Client: My target is a TIGR03668 family PPOX class F420-dependent oxidoreductase from Minwuia: MISKEEREFVLRRPLGHLGTADAGAAPHVMPVCFALEAAEIFIPIDEKPKGGDIRRLKRLRNIADNPRVCLMVDRYDPDWSGLGWVMLRGAAAIWERAADRAGAIELLRARYVQYQSMDLETRPLIVIRVDNVSSWGDLSR

My starting nanobody is: EVQLVESGGGLVQAGESLRLSCAASGSIADFVAVGWYRQPPGKQREGVAAIVQDVIINYAESVKGRFAISKANAKNTVYLQMNSLRPEDTAVYYCKVIRGGRVYWGQGTQVTVSS

In silico complex, binder last:
Amino acid sequence: MISKEEREFVLRRPLGHLGTADAGAAPHVMPVCFALEAAEIFIPIDEKPKGGDIRRLKRLRNIADNPRVCLMVDRYDPDWSGLGWVMLRGAAAIWERAADRAGAIELLRARYVQYQSMDLETRPLIVIRVDNVSSWGDLSR
Amino acid sequence: EVQLVESGGGLVQAGESLRLSCAASGSIADFVAVGWYRQPPGKQREGVAAIVQDVIINYAESVKGRFAISKANAKNTVYLQMNSLRPEDTAVYYCKVIRGGRVYWGQGTQVTVSS
């Protein structure tokens, strides 16, 4: 359901903004690296939380309580005819098993060379199944 | 099963160029990512260049401006043009592709750059 132009706009941008919310609809937004294949978004856990327990990260706790998420990818341009954005909405799941994540991890490493030296295999992976896309502006670049 | 065969390695002098080729047994239009990795003597394998989903081209910082990755879908071949070679580029170079969630590697080709 993602158009070719929307997909290419998203893929050209290395940074997205992941929106999550808890059961009480308290929002949380943070920058993320991601990969997109077909209608799935893969978001790695690449930060160490204080105390070392990755499952205490707010975005993971939010997804466990409320799987509805969005990823915003945008371009600001001081020439406003060059503005554009794509918003990808869907249901998020947390993938724990290494066999389920191997292809996504290798795609992330191809996309972000910094991940080649990072241990992603022992960490959960956020997977969003995209079910709604909206966009605006100049998506040609 | 995808088979990858690298060629074009050899011994060259610093400042010279080489072009590596990676011939694939399947259609490379179906590959989600194609790329080159290298393993310098006594070091771990490291990424060099990749084409990801035909939209993103990534290079290791050490090769930017000197190396260029490309592919020719009609020939099922991925290329690495390596210009202004340095002794530290000496390594075994491997082709890597991702298709259908699976990773495939070639056998590697030796590149040696003498001063």

How does it sit?

Consultant: Every structure and outcome here is a computed prediction, not a measurement. Numbering is sequential along each chain. The binder's CDR2 loop lies against target Leu11, Arg12, Ala110 and Arg111, its CDR3 meets Glu106 and Leu107, and its framework touches Gln116. In CDR1, binder Val32 rests on target Glu37 and Leu107.

Client: In CDR3, binder Gly101 only grazes target Gly103. Would the G101R mutant bind less or more avidly?

Consultant: More avidly, by prediction, so it becomes the current lead. Arginine forms a salt bridge with target Glu40 and lies against Phe42 and Trp95. Its length probably opens up an acidic and aromatic patch beyond glycine's reach.

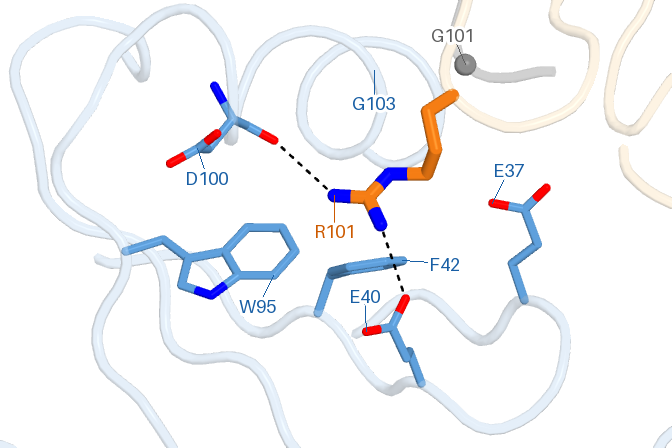
G101R near target Glu40, Phe42 and Trp95, with the old residue gray, the new orange and the target blue. Here and below, any dashes link polar atoms that lie close in one sampled model; some don't hold up in repeat predictions, and the text doesn't count them.

Client: In CDR2, binder Val55 touches target Leu11 and Arg12. Is V55M a good or bad idea?

Consultant: Neither, really. Predicted binding holds steady, so valine stays. Methionine also reaches target Glu8, apparently to little effect.

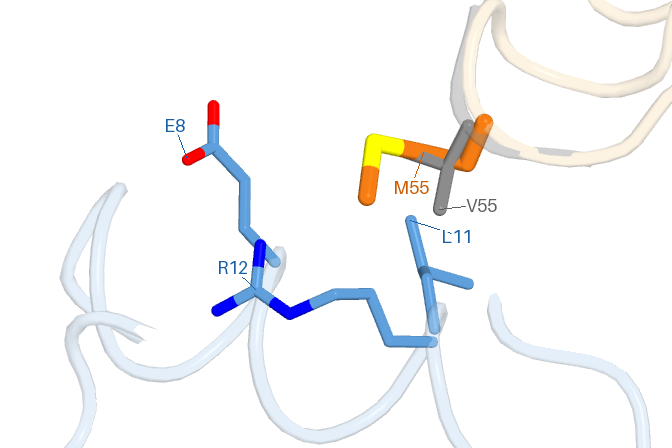
V55M near target Glu8, Leu11 and Arg12.

Client: Nearby, binder Gln53 touches target Leu11 and hydrogen-bonds to the Leu36 backbone. Does Q53S sacrifice binding strength?

Consultant: Yes, predicted strength falls. Serine only brushes Leu11 and seems too short to make the backbone bond.

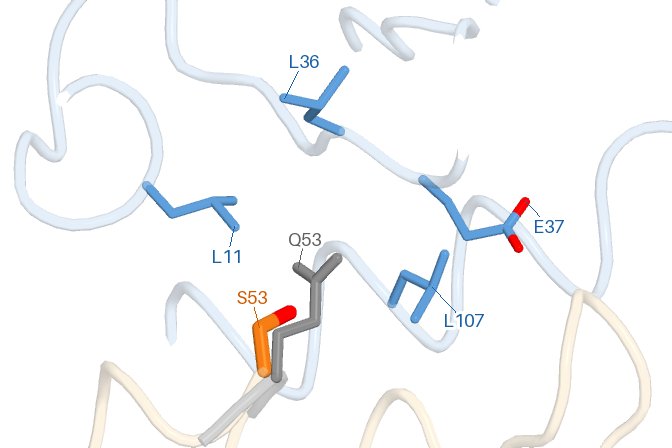
Q53S near target Leu11 and Leu36.

Client: The binder's CDR2 Val52 rests on target Ala110 and Arg111. True or false: V52P weakens binding.

Consultant: True, it is predicted to be far weaker. No reliable pose emerges, though proline may distort the backbone where it meets this helix.

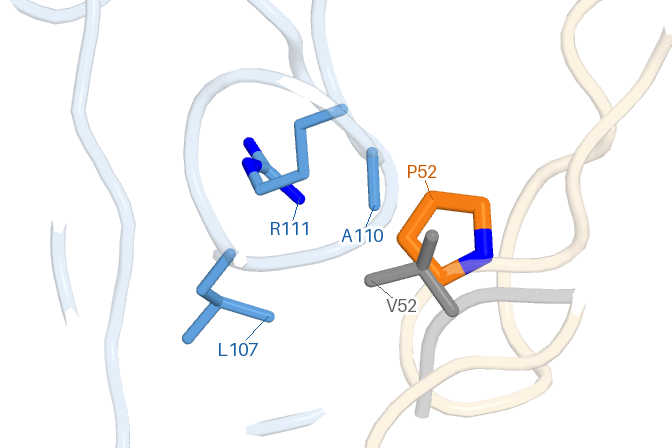
V52P near target Ala110 and Arg111.

Client: Binder Arg101 engages target Glu40, Phe42 and Trp95. Would R101V be weaker or stronger than the current lead?

Consultant: Weaker, the prediction says. Its placement is uncertain, but valine presumably lacks the reach for that patch.

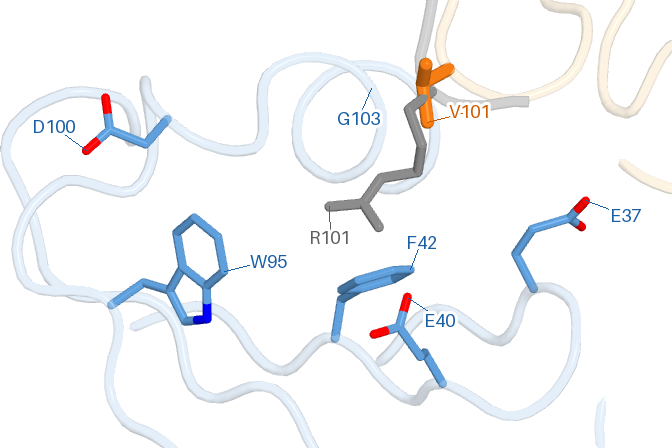
R101V near target Glu40, Phe42 and Trp95.

Client: Does V52W, at the binder valine against target Ala110 and Arg111, leave binding unchanged?

Consultant: No, expected binding drops sharply, with no dependable pose. Tryptophan may be too bulky so close to the helix.

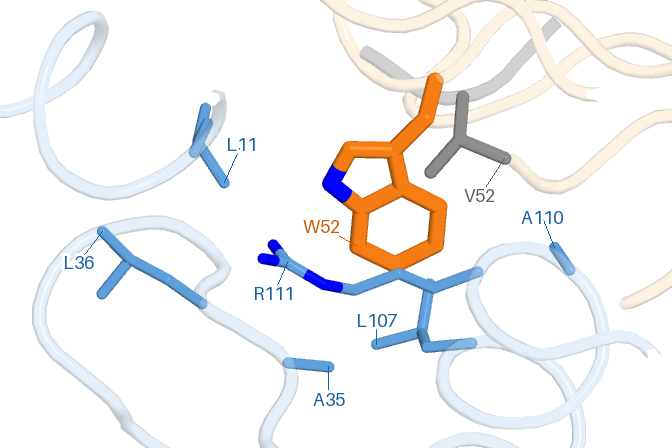
V52W near target Leu107, Ala110 and Arg111.

Client: Q53D replaces the glutamine contacting target Leu11 and Leu36. Does that mutant bind less or more avidly?

Consultant: About equally, as modelled, so glutamine stays. Aspartate keeps Leu11 and trades the backbone bond for a salt bridge with target Arg111, while binder Val32 loses target Glu37. Gain and losses may cancel.

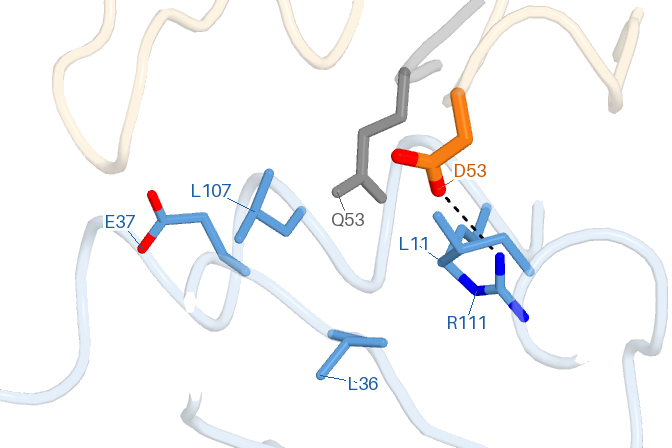
Q53D near target Leu11, Leu36 and Arg111.

Client: Binder Tyr59, in CDR2, has no lasting target contact. Y59A: good or bad idea?

Consultant: Bad for predicted binding, which drops, and the pose is uncertain. Contacts don't explain this; perhaps the ring supports the nanobody's own structure.

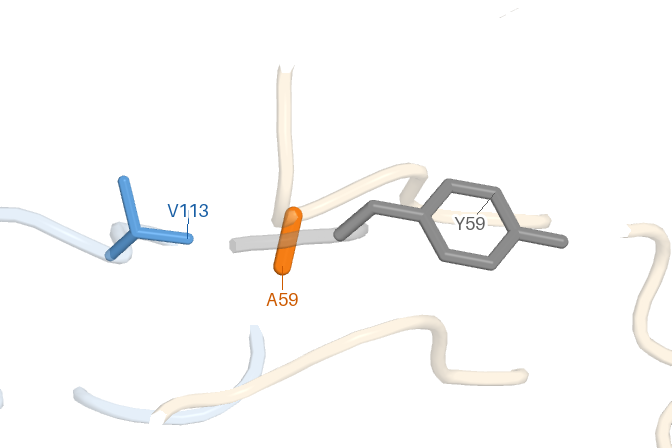
Y59A near target Val113.

Client: Does R101W sacrifice strength by replacing the arginine on target Glu40, Phe42 and Trp95?

Consultant: No, computed strength is roughly preserved, though arginine stays. Tryptophan lies against target Glu37, Phe42, Ala102, Gly103 and Leu107, and binder Gln53 gains a hydrogen bond to Glu37. Broad packing plausibly offsets the lost salt bridge.

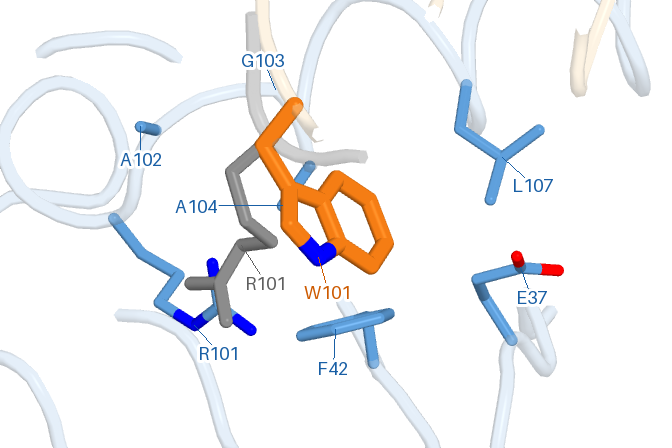
R101W near target Glu37, Phe42 and Leu107.

Client: In CDR3, binder Ile98 leans on target Glu106. True or false: I98V makes a weaker binder.

Consultant: True, far weaker in the prediction. Without a trustworthy pose the cause is unclear, but so large a cost for one carbon suggests a close fit.

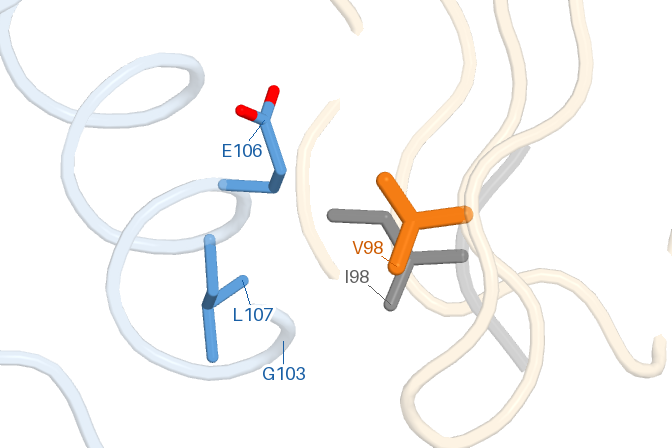
I98V near target Glu106 and Leu107.

Client: Would R101T, replacing the arginine that meets target Glu40, Phe42 and Trp95, be weaker or stronger?

Consultant: Weaker is the expectation, with no settled pose. Threonine is polar but, like valine, probably too short.

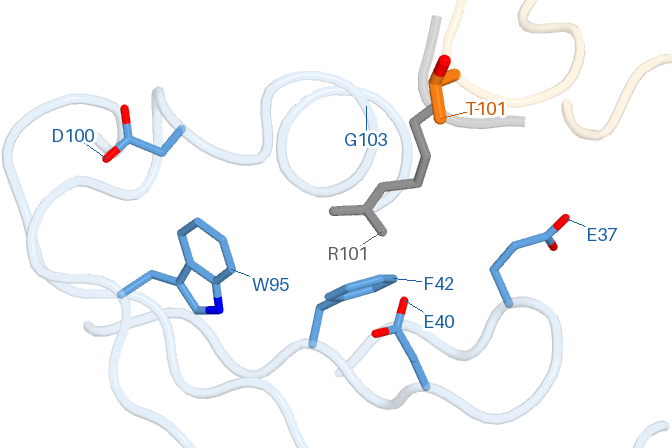
R101T near target Glu40, Phe42 and Trp95.

Client: Binder Gln53 contacts target Leu11 and Leu36, and binder Val55 contacts Leu11 and Arg12. Do Q53N and V55I together leave binding unchanged?

Consultant: No, predicted binding rises greatly, and both join G101R in the current lead. Asparagine keeps glutamine's contacts, isoleucine covers target Glu8 and Leu11, and the binder's Gly100 backbone gains a hydrogen bond to target Glu37. A shorter amide and a larger hydrophobe may seat the loops better, but neither replacement can be credited alone.

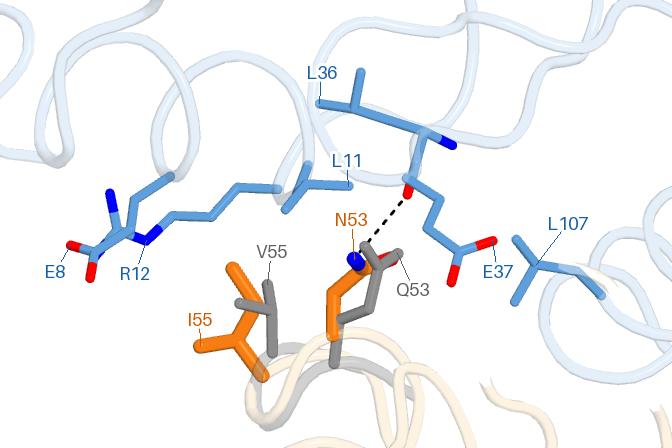
Q53N and V55I near target Glu8, Leu11 and Leu36.

Client: Binder Val52 touches target Ala110 and shares Arg111 with binder Ile56. Would V52N with I56V bind less or more avidly?

Consultant: Far less avidly, as computed. Asparagine touches Ala110 and bonds to its backbone, but valine merely skims target Leu11 and Arg12, and neither holds Arg111. Binder Asn53 and Asn58 lose their bonds to target Leu36 and Ala110, respectively. Reduced nonpolar packing may unseat CDR2, though the replacements' effects can't be separated.

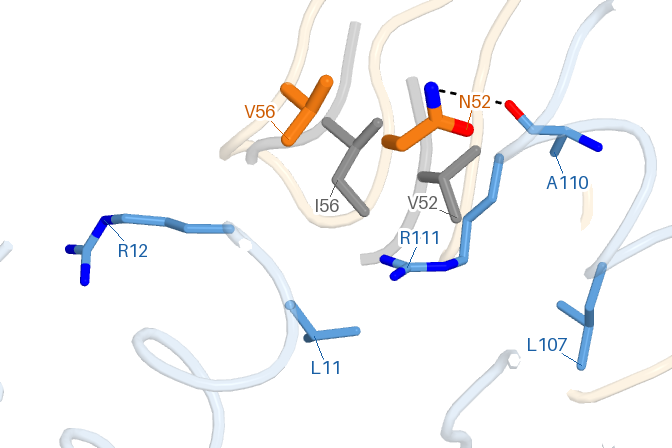
V52N and I56V near target Leu11, Ala110 and Arg111.

Client: Binder Ile56 rests on target Arg111, and binder Arg101 on the Glu40 patch. Is I56S with R101A a good or bad idea?

Consultant: Bad; modelled binding falls steeply. Serine makes no stable contact, and alanine offers only a backbone bond to target Gly103. Binder Asn58 also loses target Arg111 and Val113. Either shortened side chain could be responsible, or both.

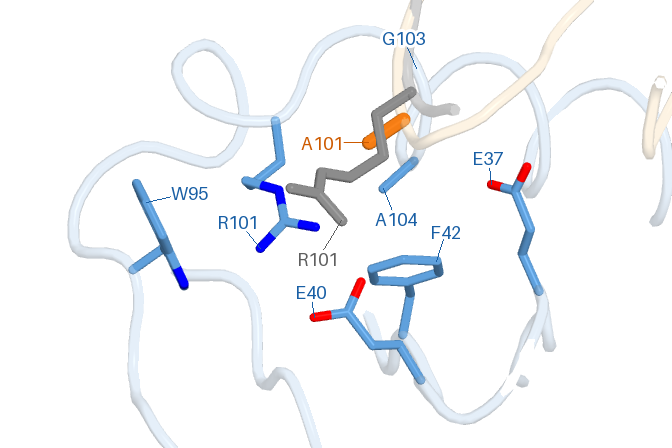
R101A near target Glu40, Phe42 and Gly103.

Client: Binder Tyr59 now just brushes target Val113. Does Y59E sacrifice strength?

Consultant: Yes, a great deal of predicted strength. Glutamate finds no steady partner, and binder Asn53 and Gly100 lose their bonds to target Leu36 and Glu37. These distant losses again suggest a structural role for tyrosine.

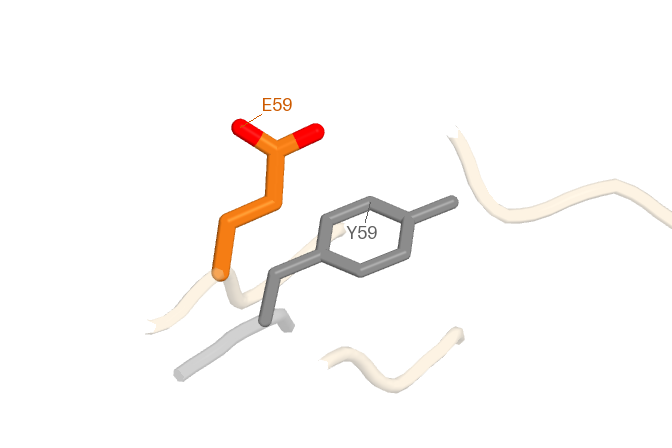
Y59E, with no target residue near enough to draw.

Client: In CDR2, binder Asn58 bonds to the backbone of target Ala110 and Arg111 and touches Val113. True or false: N58R weakens binding.

Consultant: True, and greatly, by prediction. Arginine keeps Ala110 and Val113 but loses the Arg111 bond, while binder Arg101 slips off target Phe42. A compact amide probably fits this helix end better than a long cation.

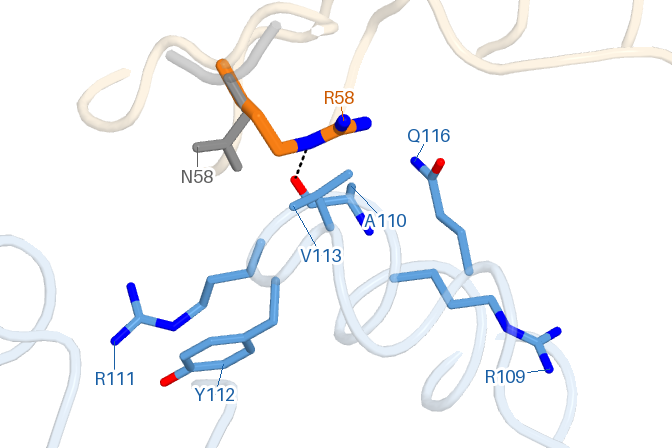
N58R near target Ala110, Arg111 and Val113.

Client: In CDR3, binder Lys96 forms a salt bridge with target Glu106. Would K96R be weaker or stronger?

Consultant: Stronger, as predicted, making it the current lead. Arginine keeps the bridge and adds packing against Glu106. Binder Tyr37 gains a hydrogen bond to that glutamate, and the binder's Arg101 backbone gains one to target Glu37. The broader charged group may organize this polar cluster.

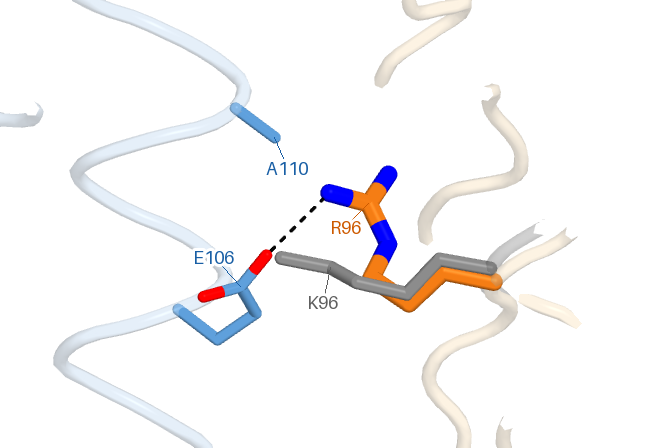
K96R near target Glu106 and Ala110.

Client: Which design comes out best overall?

Consultant: The one carrying Q53N, V55I, K96R and G101R, predicted to bind far better than the start: EVQLVESGGGLVQAGESLRLSCAASGSIADFVAVGWYRQPPGKQREGVAAIVNDIIINYAESVKGRFAISKANAKNTVYLQMNSLRPEDTAVYYCRVIRGRRVYWGQGTQVTVSS

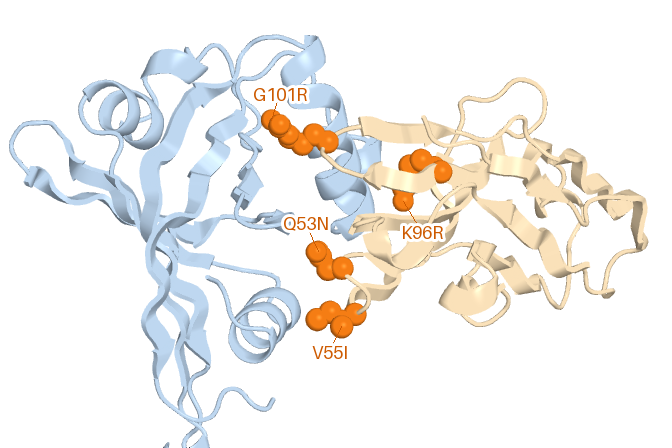
The final complex, with the target pale blue, the binder pale orange and the changed side chains as orange spheres.

Client: What does this target want from a binder?

Consultant: In CDR3, the predictions favor arginine at 96, facing target Glu106, with isoleucine at 98 beside it. Position 101 does best with a large side chain: arginine reaches target Glu40, Phe42 and Trp95, and tryptophan does about as well, apparently through packing.

In CDR2, they favor asparagines at 53 and 58 for bonding to exposed target backbone. Branched hydrophobes supply the packing: binder Val52 and Ile56 against target Arg111, and binder Ile55, introduced together with Asn53, against target Glu8 and Leu11.

They disfavor proline or tryptophan at 52, serine at 53, arginine at 58, valine at 98 and short side chains at 101. They also favor keeping binder Tyr59, however little of the target it touches.